A binder at this site has to cover exposed hydrophobic side chains while satisfying the arginines, carboxylates and backbone groups around them, all of which are costly to take out of water without a partner. The target was a tetrapyrrole methylase domain-containing protein from Actinomycetes, and the binder was an antibody Fv.

Target sequence: MLVGAPLGNVADASPRLRDTLTTADIVAAEDTRRLTRLARDLGIHIAGRIVSYFEGNEERRTPDLVDALREGASVALITDGGMPSVSDPGYRLVRAALDAGVPVTAAPAPAP

Starting design: VH: EVQLVESGGGLIQPGGSLRLSCAASGLSRGALLSSWVRQAPGKGLEWVSVLWLRREEQYAGSVKGRFTISRDNSKNTLYLQMNSLRAEDTAVYYCARPPFRPSDEVWGQGTTVTVSS VL: DIQMTQSPSSLSASVGDRVTITCRASQSDNIQINWYQQKPGKAPKLLIYAIPNLESGVPSRFSGSGSGTDFTLTISSLQPEDFATYYCQQSDDDYEYTFGPGTKVDIK

This is the structural model for those sequences.
Amino acid sequence: MLVGAPLGNVADASPRLRDTLTTADIVAAEDTRRLTRLARDLGIHIAGRIVSYFEGNEERRTPDLVDALREGASVALITDGGMPSVSDPGYRLVRAALDAGVPVTAAPAPAP
Amino acid sequence: EVQLVESGGGLIQPGGSLRLSCAASGLSRGALLSSWVRQAPGKGLEWVSVLWLRREEQYAGSVKGRFTISRDNSKNTLYLQMNSLRAEDTAVYYCARPPFRPSDEVWGQGTTVTVSS
Amino acid sequence: DIQMTQSPSSLSASVGDRVTITCRASQSDNIQINWYQQKPGKAPKLLIYAIPNLESGVPSRFSGSGSGTDFTLTISSLQPEDFATYYCQQSDDDYEYTFGPGTKVDIK
């Protein structure tokens, strides 16, 4: 399963985002430095593999991430805007996952 | 249940070539990374190379340009092609196939490469 | 290339002692730290992954901690089977891996 989630700040981090970050097999982040700082500020530990996934490497990394997804890995795609639009980093991964029939979802927004 | 067996080690002269193999037995599903790690006699562990499933490969600086990692999925086998061997490449070579979940990491028992004139 | 150091390079300890081994990375960002145990003639065994996570089947006397560039492995009460060499290992977000030089723990 591919889970897209926004990388917010400490005050906006949902229980779902915390759960996603601690349980995913692979955490693909557009800004891995900001991700690890957020995890530290939240007091959580990411157990999965953290990999960078941005415009500069998304073409070469997408096929391997899709293969991991097909083989049953859970992947969190962490971006500033959650599910990326066509022009955003990560769109290639979302599209490839959908084309491969992999379930794709977003972490829920914080409760009102 | 997954077991890894390395082979192809031996005695070789400097400048020579060897190809190491790492055969997986049992069903290996979802190994994200496949890697080679070596250990010189009396020394510590040194990673050598890593391969994502099919495409992305990385090398330690000491072996870049001389070693090539590859995989044959039909045989469920990882390879390390070692060219232009040097005395400092003398080591036990382990393969490791960390699963998607790091908690299920699997290592082979190693194959010995000795580079000596 | 990320450099890793370990301290001490070796130590002698008695059964029941608390043992602390430290590991230092040359950079602080985008790394995860693992700890391995290796006995002579054997492949390394994973103890701690992406600190502080304890590998399945590893006794709770082992723990990993730290952040930034400084990390520790602690054995709260050393047992006879714990005499081995311990390696820290970093992995980064670009699949570069580096082992520390190792710390040998001997019986006193």

Every structure and change in binding described here was computed, and none was measured. Numbering runs sequentially along each chain rather than by an antibody scheme. Antibody residues are marked heavy or light, and unmarked ones belong to the target. The starting design served as the first lead.

The first variant changed G to K at heavy position 30 and F to K at heavy position 100. The glycine had only grazed E71, while the phenylalanine, in CDR-H3, lay against A68, E71 and A73. Predicted affinity fell sharply, and the antibody could not be placed reliably. Lysine may have been a poor substitute for a ring beside two alanines, though either mutation could have contributed.

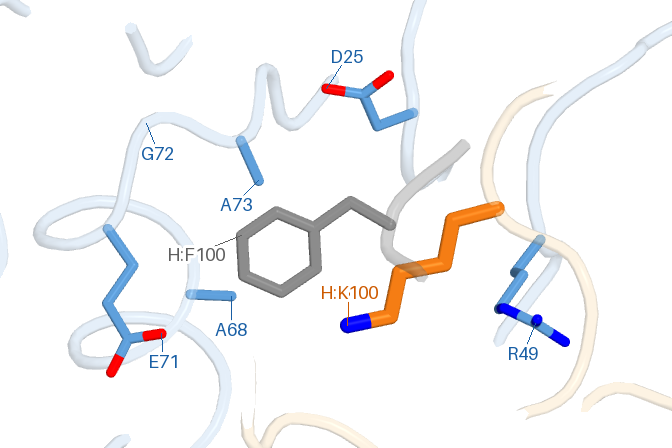
Heavy F to K at position 100, overlaid on the lead's pose near A68, E71 and A73, with the old side chain gray, the new one orange and target residues blue. Dashes in these pictures mark polar contacts in a single prediction; the discussion ignores those that don't recur across predictions.

Next came L to Y at heavy position 53, E to W at heavy position 56 and Y to Q at light position 95. The leucine had touched D64 and D67, the glutamate had paired with R60 and R61, and the tyrosine had rested on V51 and R61. Computed binding went far down, leaving no trustworthy complex. Losing the carboxylate opposite the arginines while adding bulk to CDR-H2 was a plausible cause.

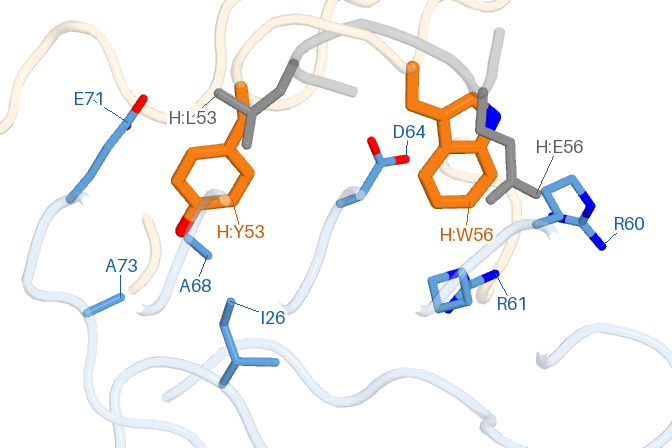
Heavy E to W at position 56 and L to Y at position 53, with R60, R61 and D64.

Another variant changed the heavy chain alone: L to Y at position 33, R to V at position 55 and F to R at position 100. The old residues had contacted R49, P63 and the patch around A73, respectively. The result was a large fall in predicted affinity. Without a dependable binding geometry, the loss could not be traced to any one contact.

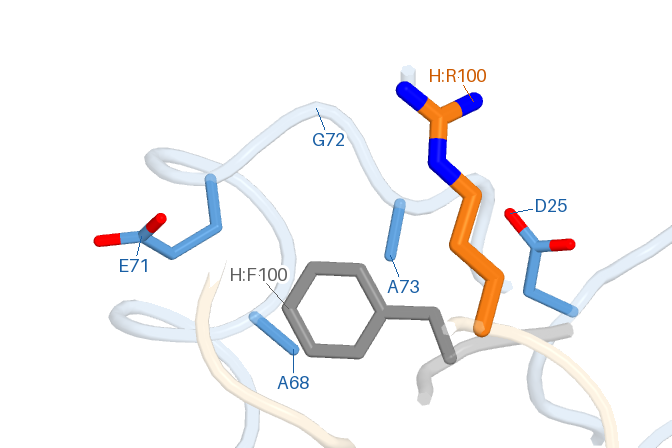
Heavy F to R at position 100, with D25, A68, E71 and A73.

F to Q at heavy position 100 was then paired with D to N at light position 94, replacing the same ring and an aspartate salt-bridged to R61. Computed binding dropped steeply, and no convincing pose emerged. The amides presumably supplied neither the nonpolar surface nor the negative charge.

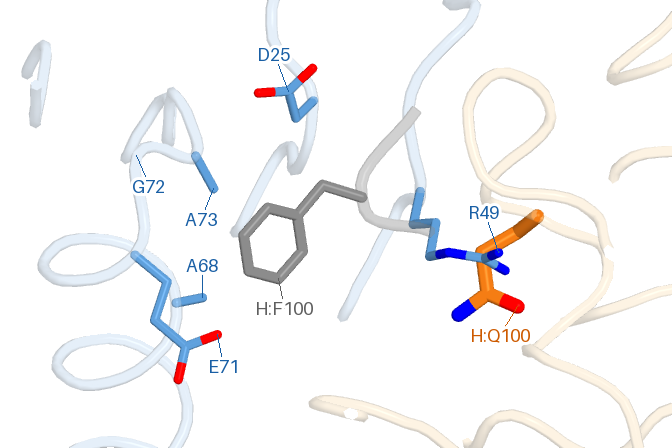
Heavy F to Q at position 100, overlaid on the lead's pose near A68, E71 and A73.

The following variant combined E to L at heavy position 56 with D to N at light position 93. The glutamate had engaged R60 and R61; the aspartate had hydrogen-bonded to T32 and lain along V51 and S52, its backbone bonding to S52 and R61. Predicted affinity fell, and the placement became uncertain. Asparagine could in principle keep those backbone bonds, so lost charge seemed a likelier explanation.

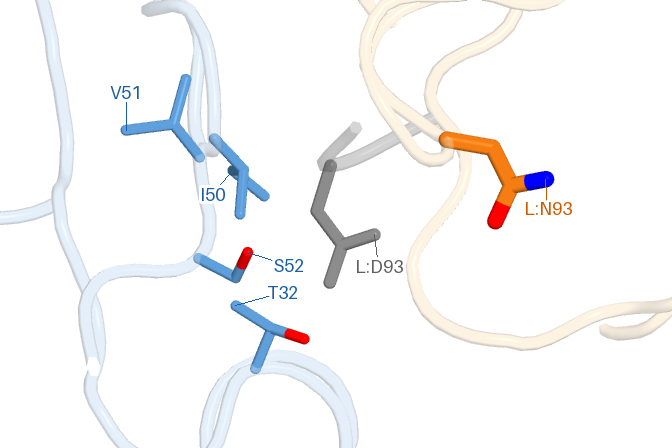
Light D to N at position 93, overlaid on the lead's pose near T32, V51 and S52.

N to Y at light position 53, in CDR-L2, replaced a residue that only brushed I46 and A47. Predicted affinity rose, and this variant became the current lead. The tyrosine lay against H45 and A47 and hydrogen-bonded to the H45 backbone. Its longer reach probably let it cover a loop the asparagine had hardly used, while satisfying a polar group there.

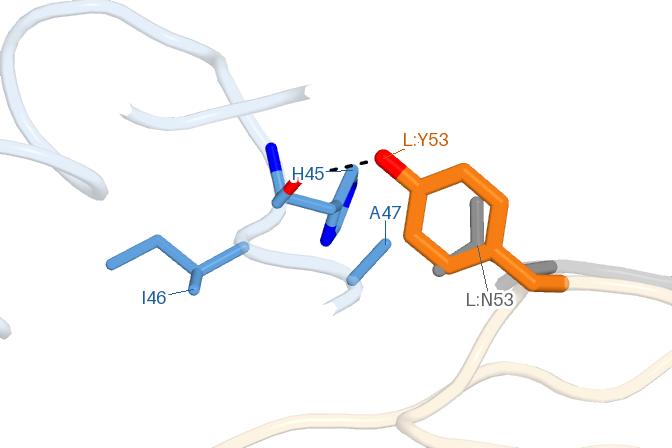
Light N to Y at position 53, with H45, I46 and A47.

Onto that lead went L to D at heavy position 33, L to I at heavy position 53 and Q to Y at light position 32. The leucines had touched R49 and D67, respectively, while the glutamine had rested on I50 and bonded to the backbone of I46 and G48. Computed binding went down substantially. The aspartate paired with R49, the isoleucine met D64 and the tyrosine bonded to the I50 backbone, but light P52 lost H45 and light Y53 lost A47. Loosening the hold on that loop apparently outweighed a new salt bridge.

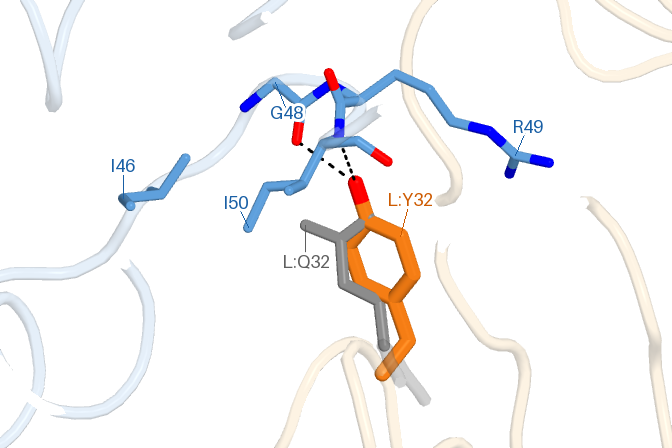
Light Q to Y at position 32, with I46, G48, R49 and I50.

W to I at heavy position 52 arrived with I to V at light position 51 and Y to H at light position 53. The tryptophan had covered D64 and L65, the isoleucine had skimmed H45, and the tyrosine had held H45 and A47. Predicted affinity fell a long way, with no reliable pose. Shrinking both aromatic residues likely sacrificed buried surface.

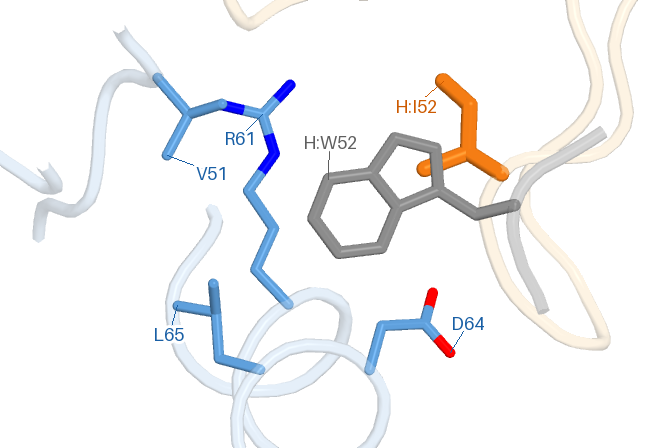
Heavy W to I at position 52, overlaid on the lead's pose near V51, R61, D64 and L65.

A light-chain variant carried A to V at position 50 and D to L at position 92. The alanine had sat against A47, and the aspartate had scarcely reached I50. Computed binding went down. The antibody shifted, bringing the valine onto I50 and the leucine near T32. Heavy R29 gained a salt bridge to D25 and heavy F100 reached A68, but heavy W52 left L65 and light Q32 lost its bonds to I46 and G48. Perhaps the alanine's space could not accommodate a branched side chain.

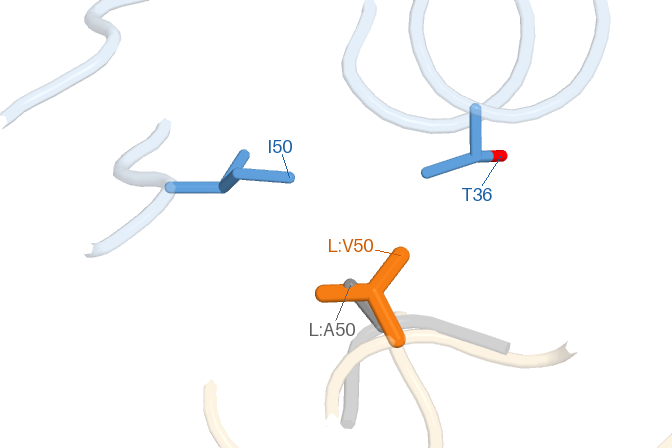
Light A to V at position 50 near T36 and I50, with the earlier binder overlaid on the new pose.

F to K at heavy position 100 was then made alone. In the current lead, the ring contacted D25, I26, G72 and A73. Predicted affinity dropped sharply, and no credible complex remained. This isolated the mutation's cost and suggested that a positive charge, even near D25, could not replace aromatic packing.

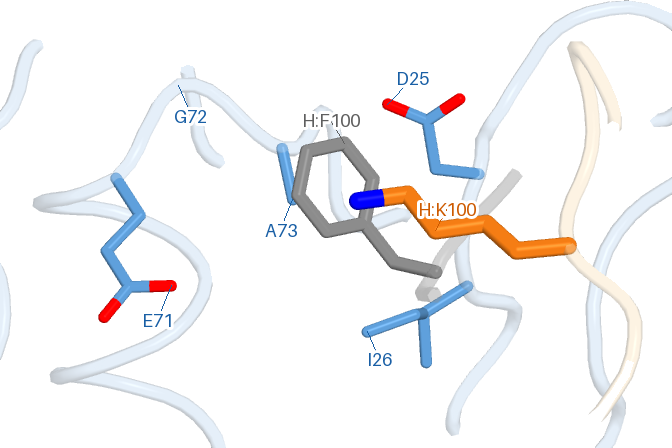
Heavy F to K at position 100, overlaid on the lead's pose near D25, I26, G72 and A73.

The next combination was R to K at heavy position 54, N to G at light position 30 and Y to F at light position 97. The arginine had paired with D67 and bonded through its backbone to D64, the asparagine had grazed T36, and the tyrosine had hydrogen-bonded to R49. Computed binding went up, and all three mutations were carried forward. The lysine and phenylalanine made only marginal contact, but the glycine backbone bonded to T36, light D29 gained a salt bridge to R37, and heavy E56 settled against R61. Glycine may have let CDR-L1 fit the helix more closely, although its contribution was not isolated.

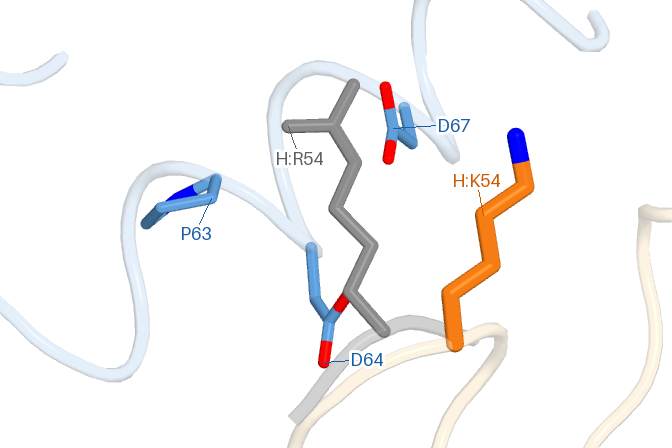
Heavy R to K at position 54, with P63, D64 and D67.

W to F at heavy position 52, F to K at heavy position 100 and I to Y at light position 31 followed. The tryptophan had touched I26, R49, V51 and D64; the phenylalanine had covered D25, I26, A68 and A73; and the isoleucine had just reached T36. There was a steep fall in predicted affinity, with no secure placement. The lysine had already been damaging alone, so little could be inferred about its companions.

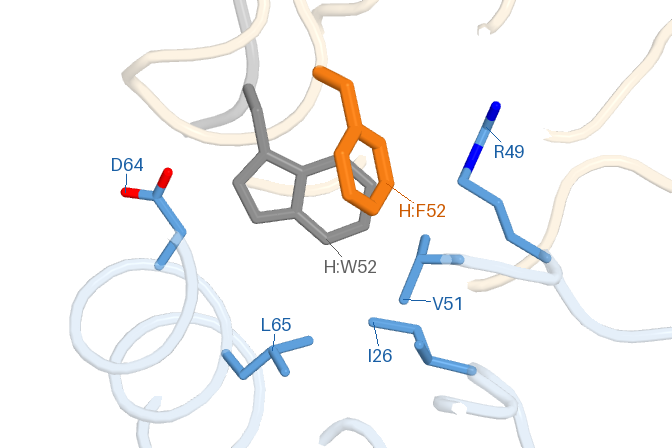
Heavy W to F at position 52, with I26, R49, V51 and D64.

Another variant introduced E to D at heavy position 56, G to M at light position 30 and F to Y at light position 97. The glutamate had engaged R60, R61 and, through its backbone, D64; the glycine had bonded to T36; and the phenylalanine had brushed R49. Predicted affinity fell. The aspartate kept the salt bridges and the tyrosine regained its bond to R49, but the methionine found no steady partner, light D29 lost R37, and heavy L53 left D67. This fitted a role for glycine in positioning CDR-L1, without proving it.

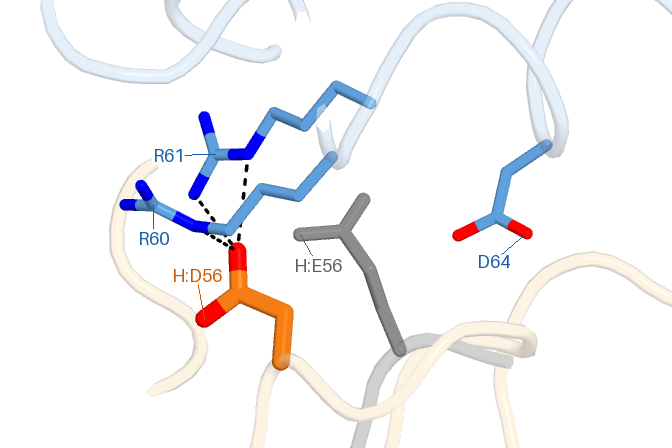
Heavy E to D at position 56, with R60, R61 and D64.

L to V at heavy position 53 was tried with Y to L at light position 95. The leucine had lain against D64, D67 and A68, and the tyrosine against V51 and R61, hydrogen-bonding to the latter. Computed binding went up, making this the current lead. The valine retained D64 and D67, the new leucine made only glancing contacts, and light Q32 lost its bond to I46. Heavy W52 gained contact with R61, possibly because smaller side chains left room, but the contacts did not clearly explain the improvement.

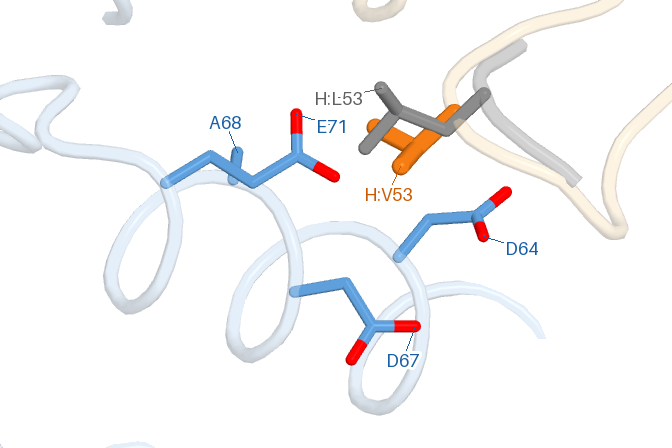
Heavy L to V at position 53, with D64, D67 and A68.

W to F at heavy position 52 was next tested alone, replacing an indole that spanned V51, R61, D64 and L65. Predicted affinity fell markedly, and the pose was no longer well defined. Aromatic character alone seemed insufficient; tryptophan's breadth probably mattered for covering both strand and helix.

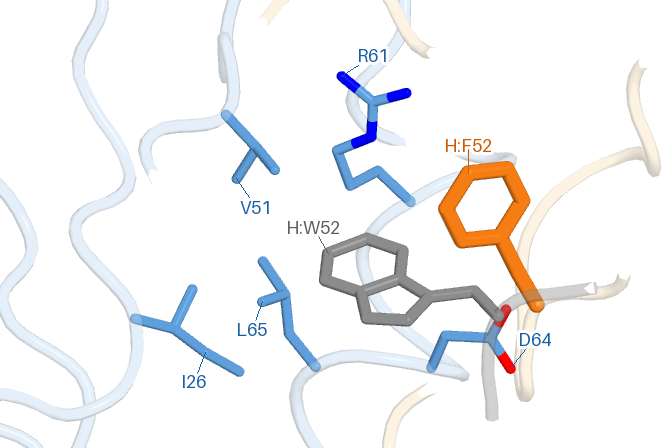
Heavy W to F at position 52, overlaid on the lead's pose near V51, R61, D64 and L65.

The same W to F at heavy position 52 was combined with P to E at heavy position 98 and R to K at heavy position 101. Besides the indole's contacts, this involved a proline grazing R49 and an arginine paired with D25. Computed binding again went far down, without a reliable pose. Charges that looked complementary to R49 and D25 did not rescue the loss of tryptophan.

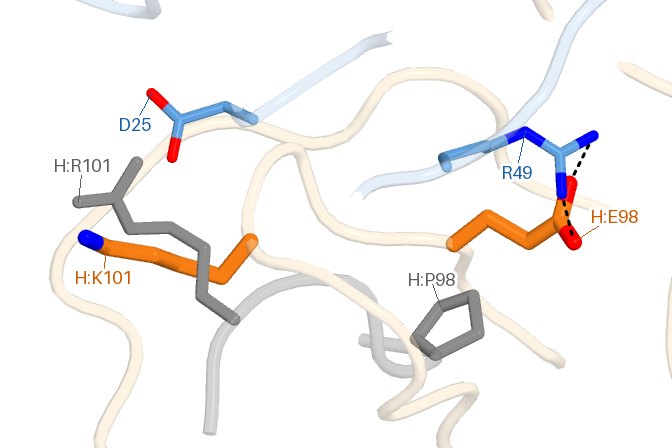
Heavy R to K at position 101 and P to E at position 98, with D25 and R49.

I to Y at light position 31, made alone, replaced a residue that hardly touched T36. Predicted affinity fell steeply. The tyrosine made no stable target contact, while light D29 lost its salt bridge to R40, light G30 its bond to T36, and light Q32 its bond to the I50 backbone. The isoleucine probably supported the shape of CDR-L1 and so positioned its neighbours.

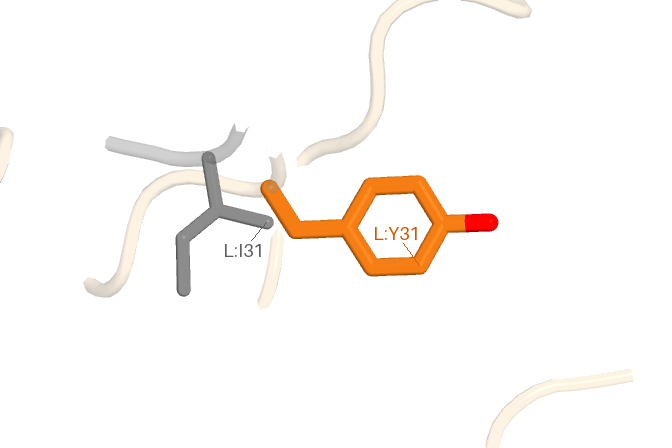
Light I to Y at position 31, with no target residue close enough to be drawn.

The best design was therefore the lead carrying heavy V53 and K54 with light G30, Y53, L95 and F97. Its computed binding was far above that of the start, and its interface was confidently predicted.

Final design: VH: EVQLVESGGGLIQPGGSLRLSCAASGLSRGALLSSWVRQAPGKGLEWVSVLWVKREEQYAGSVKGRFTISRDNSKNTLYLQMNSLRAEDTAVYYCARPPFRPSDEVWGQGTTVTVSS VL: DIQMTQSPSSLSASVGDRVTITCRASQSDGIQINWYQQKPGKAPKLLIYAIPYLESGVPSRFSGSGSGTDFTLTISSLQPEDFATYYCQQSDDDLEFTFGPGTKVDIK

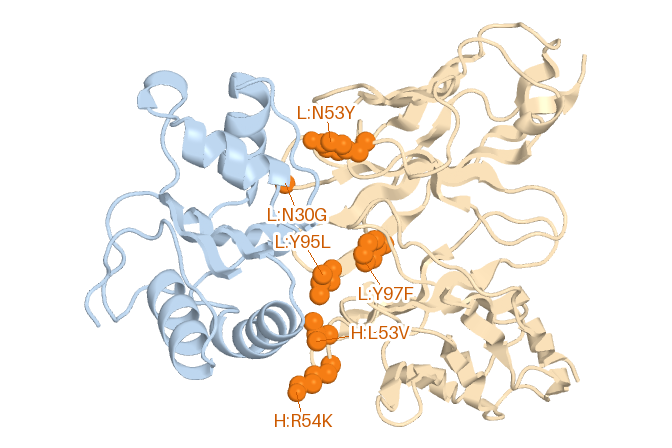
The whole final complex, with the target pale blue, the binder pale orange and side chains that differ from the start as orange spheres.

For this target, the predictions favored a broad indole at heavy 52 over V51 and L65, phenylalanine at heavy 100 near D25, and tyrosine at light 53 against H45 and A47. Complementary charges surrounded them in the final model: heavy E56 and light D94 faced R60 and R61, light D29 faced R37 and R40, and heavy K54 and heavy R101 met D67 and D25, respectively. Light Q32 and light D93 supplied hydrogen bonds to the target's backbone.

The predictions also favored keeping isoleucine at light 31 and, on evidence from combined mutations only, glycine at light 30, alanine at light 50, valine at heavy 53 and leucine at light 95. They argued against shrinking heavy W52, making heavy position 100 polar or charged, removing the acids opposite R60 and R61, or putting bulky rings into CDR-L1, even where the existing side chain scarcely met the target.